The starting design is a nanobody, a single antibody domain with three binding loops (CDR1, CDR2 and CDR3), and its target is the chaperone NapD from unclassified Desulfobacteraceae. At the outset, it has no reliably modelled position on the target. All the structures and effects on binding described here are computed, and none has been measured.

Target sequence: MPIGGFVVNAQPEFVNEVAGELSDIDDVEVYGFDEKGNIVAVIDSESSTIMEAQVKKIEGLDSVLTVGVAYLHAEDEVEKIENGELVIDNPFQNRKKH

Starting nanobody: QVQLVESGGGLVQAGGSLRLSCAASGIISNFALMAWYRQDPGKQRALVARILASGRTHYDDSVKGRFTISRDNAKNTVHLQMNSLKPEDTAVYYCNAFDVFAMKEYWGQGTQVTVSS

The two are predicted to dock like this:
């Protein structure tokens, strides 16, 4: 079960709204934000595939500028990948929204 | 500097109970999550349970219903109540925490749990 800590940077004038939108996403918990638009979030998902989907959903929000990875534990998913059960991709290496 | 210190490990018979505790030393702002991992010799650390500051929990399937994780946010402490212990629960248990302001992960030194048949 992977868990990751993320810094979501949103347009500052919309940071409250984005924090609310993040809190409504399954497996996403918001832990704080500031006036500069930085939001600290944790994603606690059943699989790396689900986590990747949630990150892409966050990146797709209109007021989200970037999503950065601060912390990632995916040991059980890595073990499954080595056994050929799952494919893990770390989309968080791209910390800028396209 | 932040240090995590585990306690409560030891030797117990199968079917018994132990309560692990982990306390953070130093000045700490916020742990977004606290967790317990365990490690058998020659294996990677595996998640046992984690708890978010919101109180949301997750358990590995092998311990669900037997173990309960809890935390005290004011004291930055986490506990693991381990009931109905099995020999397979024998491992070194590590406390883990993530500080949201430092954006930094911390690990304890580990405490041995041994469950005899």
């Amino acid at each position: 079960m992977p868990i990751g800590g993320f810094v979501v940077n949103a347009q500052p004038e919309f940071v409250n709204e984005v924090a609310g939108e993040l809190s409504d996403i399954d497996d996403v918990e918001v832990y704080g934000f500031d006036e500069k638009g930085n939001i600290v979030a944790v994603i606690d998902s059943e699989s790396s595939t689900i986590m990747e989907a949630q990150v892409k959903k966050i990146e797709g929000l209109d007021s989200v500028l970037t999503v950065g990875v601060a912390y990632l534990h995916a040991e059980d998913e890595v073990e499954k990948i080595e056994n050929g059960e799952l494919v893990i991709d770390n989309p968080f290496q791209n910390r800028k929204k396209h | 500097q932040v240090q995590l210190v585990e306690s409560g490990g030891g030797l117990v018979q199968a079917g018994g109970s132990l309560r692990l505790s982990c306390a953070a030393s130093g000045i700490i702002s916020n742990f977004a999550l606290m967790a317990w991992y365990r490690q058998d010799p020659g294996k990677q650390r595996a998640l046992v349970a984690r708890i978010l500051a919101s109180g949301r929990t997750h358990y590995d399937d092998s311990v669900k219903g037997r173990f309960t994780i809890s935390r005290d946010n004011a004291k930055n402490t986490v506990h693991l109540q381990m009931n109905s212990l099995k020999p397979e629960d024998t491992a070194v248990y590590y406390c883990n925490a993530f500080d949201v302001f430092a954006m930094k992960e911390y690990w304890g030194q580990g405490t041995q749990v041994t469950v005899s048949s």

Residues are numbered sequentially along each chain, with no antibody numbering scheme, and belong to the nanobody unless assigned to NapD or the target. Each variant is built on the baseline, the best design up to that point, and compared with it.

## Variant 1: L33V and R56K

What happens when CDR1 takes L33V and CDR2 takes R56K?

Prediction: The variant ranks far higher and becomes the baseline. A defined complex appears, with V33 against the target's I3, V42 and Y71, a hydrophobic patch that plausibly suits a compact side chain. The positively charged K56 forms salt bridges with the target's D27 and D44, and also packs against D44 and hydrogen-bonds to its backbone. The changes arrive together, so neither can take sole credit.

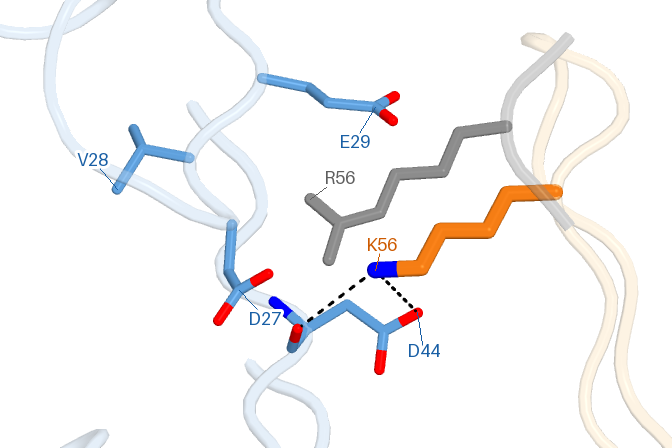
R56K beside the target's D27, E29 and D44, with the old side chain gray, the new one orange and target residues blue, as in all close-ups. The close-ups each come from a single predicted structure, whose polar contacts are dashed; the text follows the consensus of the predictions, so the two can differ.

## Variant 2: V33I

How does the design respond to V33I, which adds one carbon in CDR1?

Prediction: It is predicted to bind far worse. Valine sits against the target's I3, V42 and Y71, but with isoleucine the nanobody has no dependable placement. Both side chains are hydrophobic and branched, so limited room is the likely cause. V33 stays.

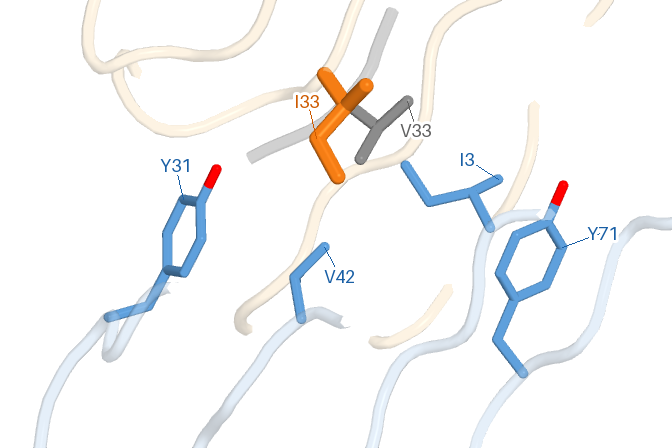
V33I with the target's I3, Y31, V42 and Y71.

## Variant 3: R50Y and F101G

What follows from R50Y in CDR2 together with F101G in CDR3?

Prediction: The pair is predicted to diminish binding and is dropped. Y50 still touches the target's I3 and hydrogen-bonds to its D44, but lacks arginine's salt bridge to D44 and bond to the backbone of target M1. Glycine gives up F101's packing on the target's Y31, G32 and V40.

Elsewhere, L52 leaves target I3 and K56 loses its backbone bond. New contacts from N96, F98 and M103, to the target's Y71, A70 and V40 respectively, apparently do not compensate.

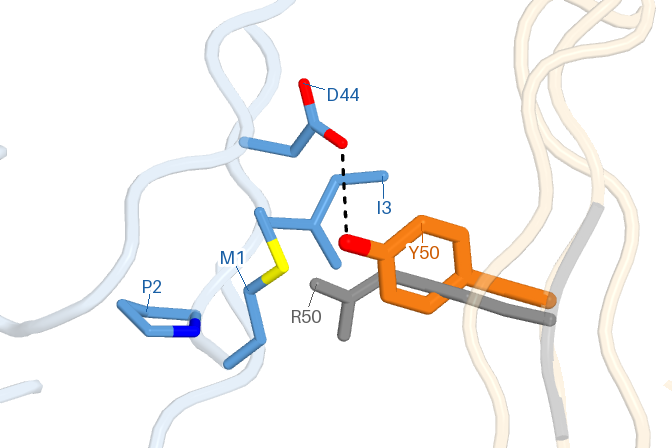
R50Y with the target's M1, P2, I3 and D44.

## Variant 4: F98Y

What does a single added hydroxyl, through F98Y in CDR3, do?

Prediction: Predicted affinity is much higher, and Y98 joins the baseline. Both rings lie against the target's G5 and Y71, where glycine's lack of a side chain can leave room for a flat aromatic group. The gain belongs to this one change, although the unchanged contacts do not explain it.

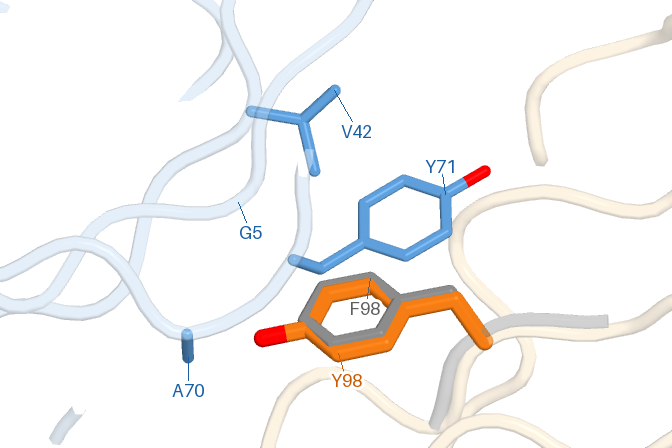
F98Y with the target's G5, V42, A70 and Y71.

## Variant 5: A32V, R50K and F101S

How does the design fare with one change per loop: A32V, R50K and F101S?

Prediction: It ranks far worse, and the baseline stands. No convincing complex remains. In the baseline, A32 touches target Y31, R50 engages the target's M1, I3 and D44, and F101 covers its Y31, G32 and V40. Valine adds bulk, lysine keeps the charge but offers fewer hydrogen-bond donors, and serine removes a ring. Any of these could contribute.

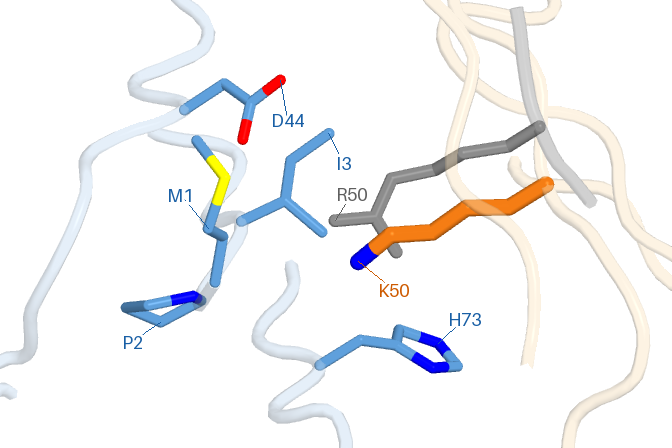
R50K with the target's M1, I3 and D44.

## Variant 6: N30I and Y98F

Where does N30I in CDR1, paired with Y98F in CDR3, leave the design?

Prediction: Its predicted affinity is far lower, so neither change is kept. N30 only grazes target Y31, and isoleucine finds no lasting partner. F98 keeps target Y71 but loses G5, while V33 loses its own contact with Y71. Undoing F98Y probably accounts for much of the drop, though N30I may share in it.

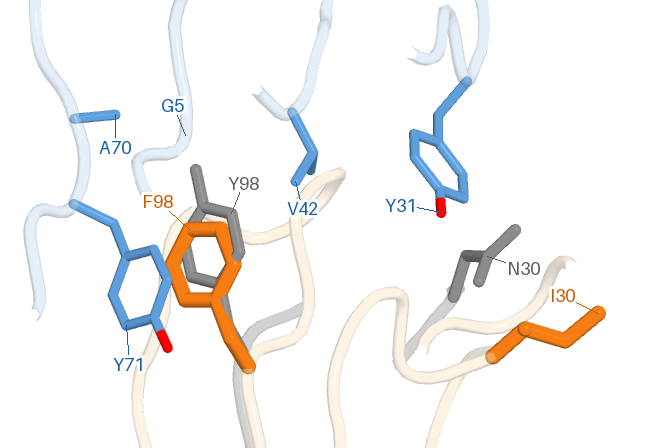
Y98F and N30I with the target's G5, Y31 and Y71.

## Variant 7: L52N and Y98D

What comes of two polar replacements, L52N in CDR2 and Y98D in CDR3?

Prediction: They are predicted to diminish binding sharply and are discarded. The baseline packs L52 against target D44 and Y98 against the target's G5 and Y71, whereas this variant has no reliable orientation. Replacing a ring with a small charged group on a largely nonpolar surface is plausibly costly, but the share due to L52N is unknown.

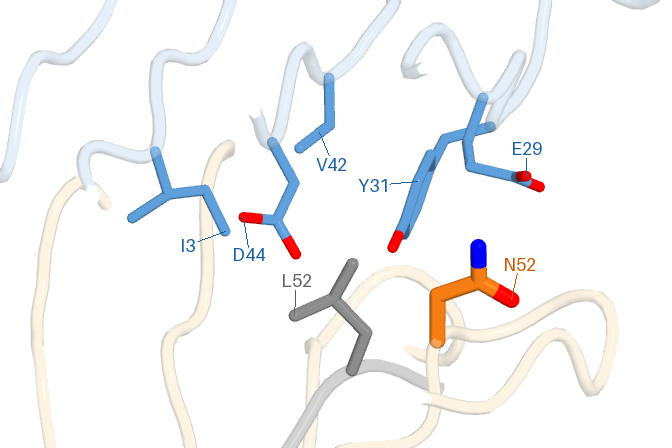
L52N with the target's I3, V42 and D44.

## Variant 8: A53Y

What is the effect of a much larger side chain in CDR2, through A53Y?

Prediction: The variant ranks about the same. Alanine scarcely reaches target Y31, and tyrosine packs against it. The position seems to have room to spare, but the extra contact brings no clear benefit and the baseline keeps A53.

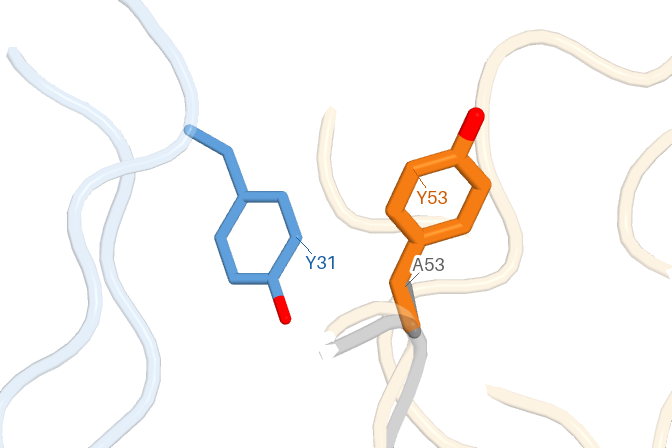
A53Y beside the target's Y31.

## Variant 9: L52V and Y98Q

How do L52V in CDR2 and Y98Q in CDR3 perform together?

Prediction: The variant ranks far lower and is set aside. Its placement is uncertain, leaving no trustworthy counterpart to L52's contact with target D44 or Y98's with target G5 and Y71. Valine stays hydrophobic and glutamine is uncharged, so charge alone cannot explain both this result and variant 7. Both remove the ring at 98, but both also replace L52.

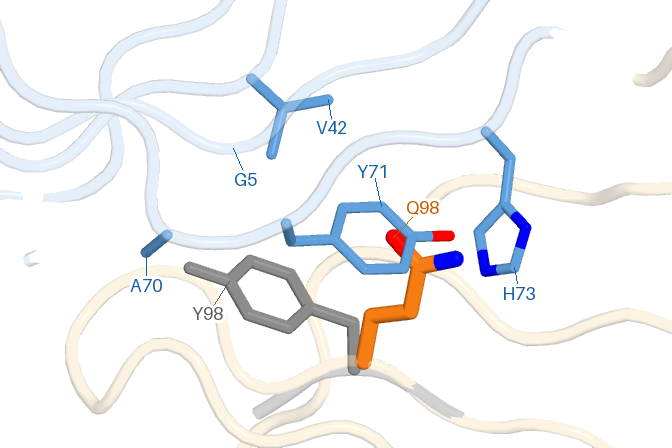
Y98Q with the target's G5, A70 and Y71, the variant superimposed on the earlier design's pose.

## Variant 10: A53D, T57I and M103L

What results from A53D and T57I in CDR2, plus M103L in CDR3?

Prediction: The trio is predicted to boost binding, and all three enter the baseline. D53 packs against target Y31, which alanine only brushes. Position 57 has no stable target contact before or after, and L103 takes over methionine's hydrophobic contacts with the target's V7 and A70. In the framework, Q44 gains a hydrogen bond to target E82. That bond or a better fit of leucine may help, but no change is isolated.

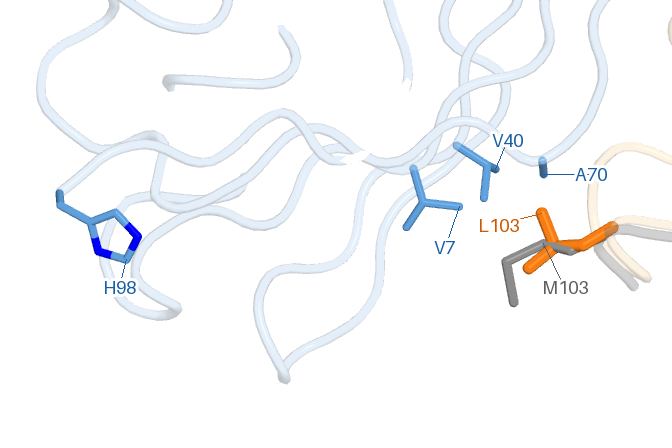
M103L with the target's V7, V40 and A70.

## Variant 11: N30I, Y98F and L103M

What happens when this baseline receives N30I in CDR1, and Y98F and L103M in CDR3?

Prediction: It is predicted to bind much worse, and the changes are dropped. Several contacts are gained: I30 packs on target Y31, M103 adds target F6, and N96 hydrogen-bonds to target Y71. However, F98 lacks the contact with target V42 that Y98 makes in this baseline. Q44 also loses its bond to target E82, and E105 its packing on target H73. The losses appear to matter more than the gains.

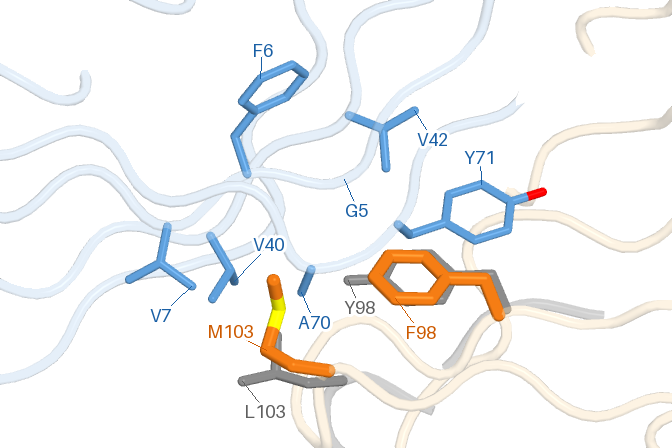
Y98F and L103M with the target's G5, F6, V7, V42, A70 and Y71.

## Variant 12: N30Q

Does lengthening an amide side chain in CDR1, with N30Q, make a difference?

Prediction: Predicted affinity is essentially unchanged, and N30 stays. Glutamine's extra carbon turns a glancing touch on target Y31 into packing. As with A53Y, more contact with this ring does little by itself.

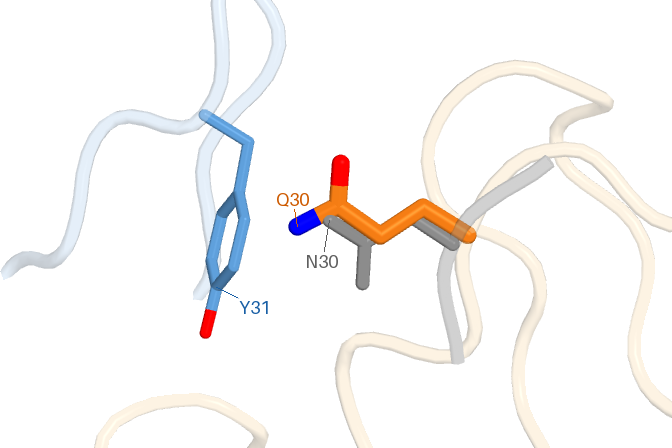
N30Q beside the target's Y31.

## Variant 13: Y98F and F101W

How does CDR3 respond to two aromatic swaps, Y98F and F101W?

Prediction: The variant ranks lower and is not carried forward. F98 trades target V42 for A70. The larger W101 keeps the target's G32 and V40 but exchanges Y31 for F33, and Q44 loses its bond to target E82. Since tyrosine is already favored at 98, the decline need not come from tryptophan.

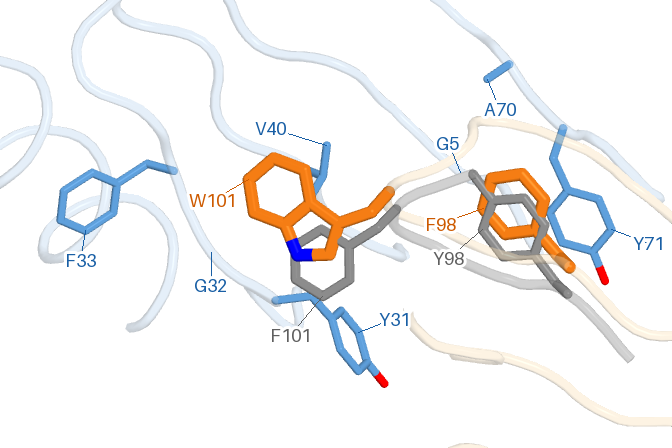
Y98F and F101W with the target's G5, Y31, F33, V40 and Y71.

## Variant 14: Y98F, F101Y and L103P

What do Y98F, F101Y and L103P, all in CDR3, do in combination?

Prediction: Predicted affinity is far lower, so the baseline holds. F98 again trades target V42 for A70. Y101 gains a hydrogen bond to the backbone of target Y31 but loses G32, and P103 keeps target A70 while losing V7. The bond from Q44 to target E82 also goes. Proline's short reach and constrained backbone may add to the cost of Y98F.

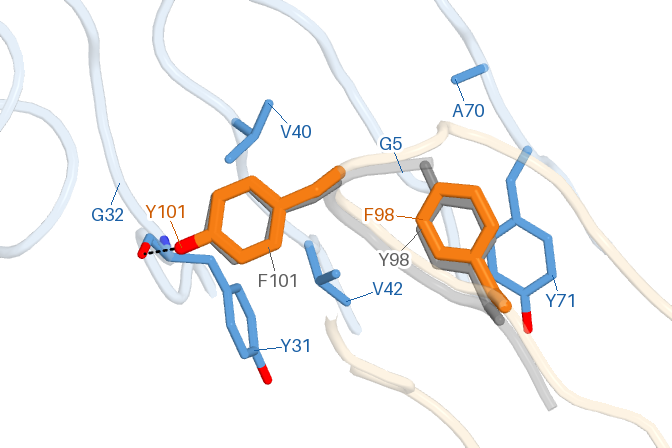
Y98F and F101Y with the target's G5, Y31, G32, V40 and Y71.

## Variant 15: N30R

What does a positive charge in CDR1, introduced by N30R, achieve?

Prediction: The design ranks roughly level with the baseline, which keeps N30. Arginine lies against target Y31, which asparagine hardly meets, but forms no salt bridge. Together with N30Q, this suggests a tolerant position at the interface's edge.

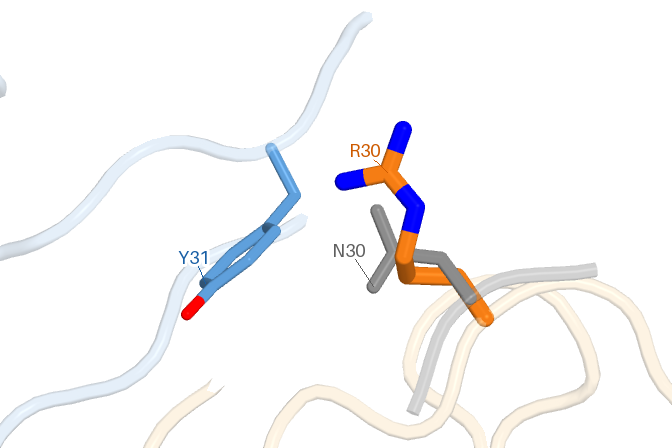
N30R beside the target's Y31.

## Variant 16: A32P, Y98F and L103M

How does A32P in CDR1 combine with Y98F and L103M in CDR3?

Prediction: The combination ranks far worse and is discarded. The baseline sets A32 on target Y31, Y98 on the target's G5, V42 and Y71, and L103 on its V7 and A70, but the variant has no well-defined complex. Variant 11 retains one with the same CDR3 changes, hinting that proline further disturbs CDR1, though the two also differ at position 30.

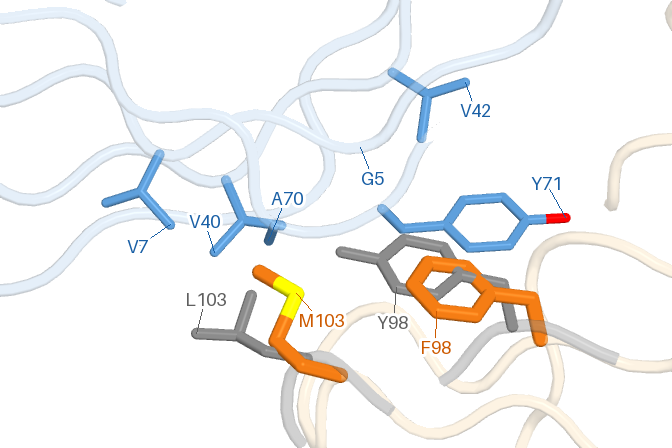
Y98F and L103M with the target's G5, V7, V42, A70 and Y71.

## Variant 17: V100T

What follows when V100T exchanges a methyl for a hydroxyl in CDR3?

Prediction: The change is predicted to diminish binding, so V100 remains. Valine packs on the target's Y31 and V40, while threonine keeps only Y31. Their shapes are similar, which suggests that the surface around target V40 prefers a nonpolar partner.

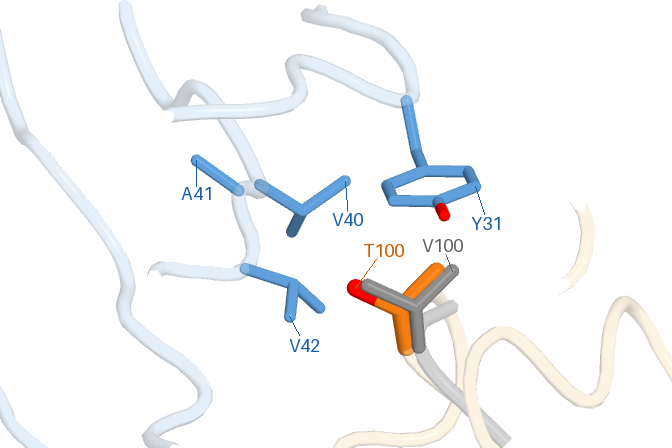
V100T with the target's Y31, V40 and V42.

## Variant 18: V33P

How does the design take to V33P in CDR1?

Prediction: It is predicted to bind far worse, and V33 is retained. Valine's packing on the target's I3, V42 and Y71 gives way to an uncertain placement. Proline is small and nonpolar, but lacks valine's branch and restricts the backbone. With V33I, this suggests that the site is selective about shape as well as size.

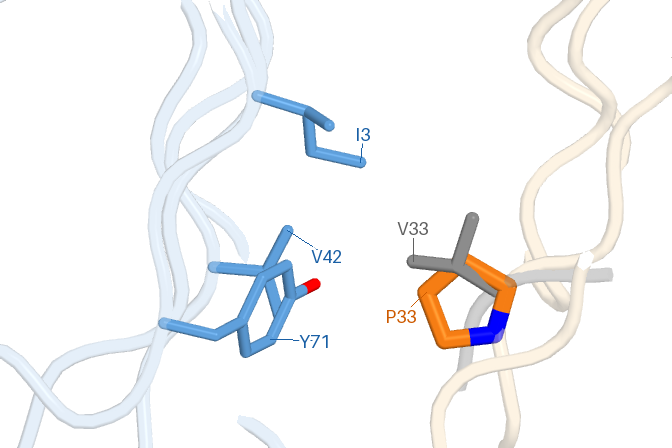
V33P with the target's I3, V42 and Y71.

## What this target wants from a binder

The best design is variant 10, carrying L33V, A53D, R56K, T57I, F98Y and M103L. It ranks far higher than the start, and its predicted interface is confident.

Final nanobody: QVQLVESGGGLVQAGGSLRLSCAASGIISNFAVMAWYRQDPGKQRALVARILDSGKIHYDDSVKGRFTISRDNAKNTVHLQMNSLKPEDTAVYYCNAYDVFALKEYWGQGTQVTVSS

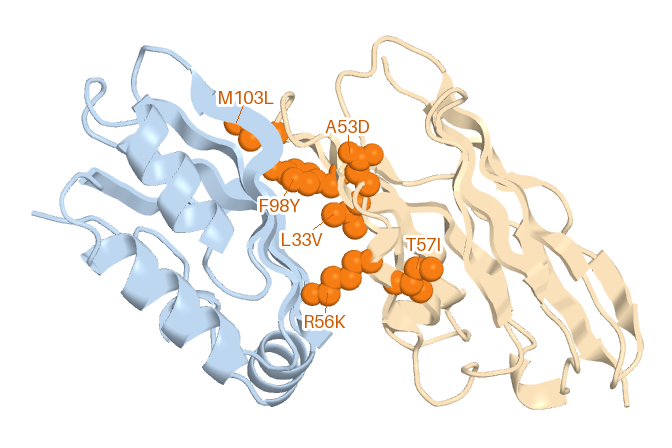
The whole final complex, with the target pale blue, the nanobody pale orange and side chains that differ from the start as orange spheres.

The predictions favor close hydrophobic packing on NapD's strands. The clearest preferences, each tested by a single change, are valine at 33 against the target's I3, V42 and Y71, tyrosine at 98 over its G5, V42 and Y71, and nonpolar valine at 100 against its Y31 and V40. A32, L52, F101 and L103 extend this packing, although their replacements are tested only in combinations.

The favored design also meets NapD's acidic residues with positive charge: R50 pairs with target D44, and K56 with target D27. Untested supporting contacts come from S54 at target E29, Q44 at target E82, and Y37, E105 and W107 at target H73.

The predictions argue against isoleucine or proline at 33, threonine at 100, and giving up tyrosine at 98, even for phenylalanine. Positions 30 and 53 accept larger side chains, but extra packing from them on target Y31 alone brings no clear predicted gain.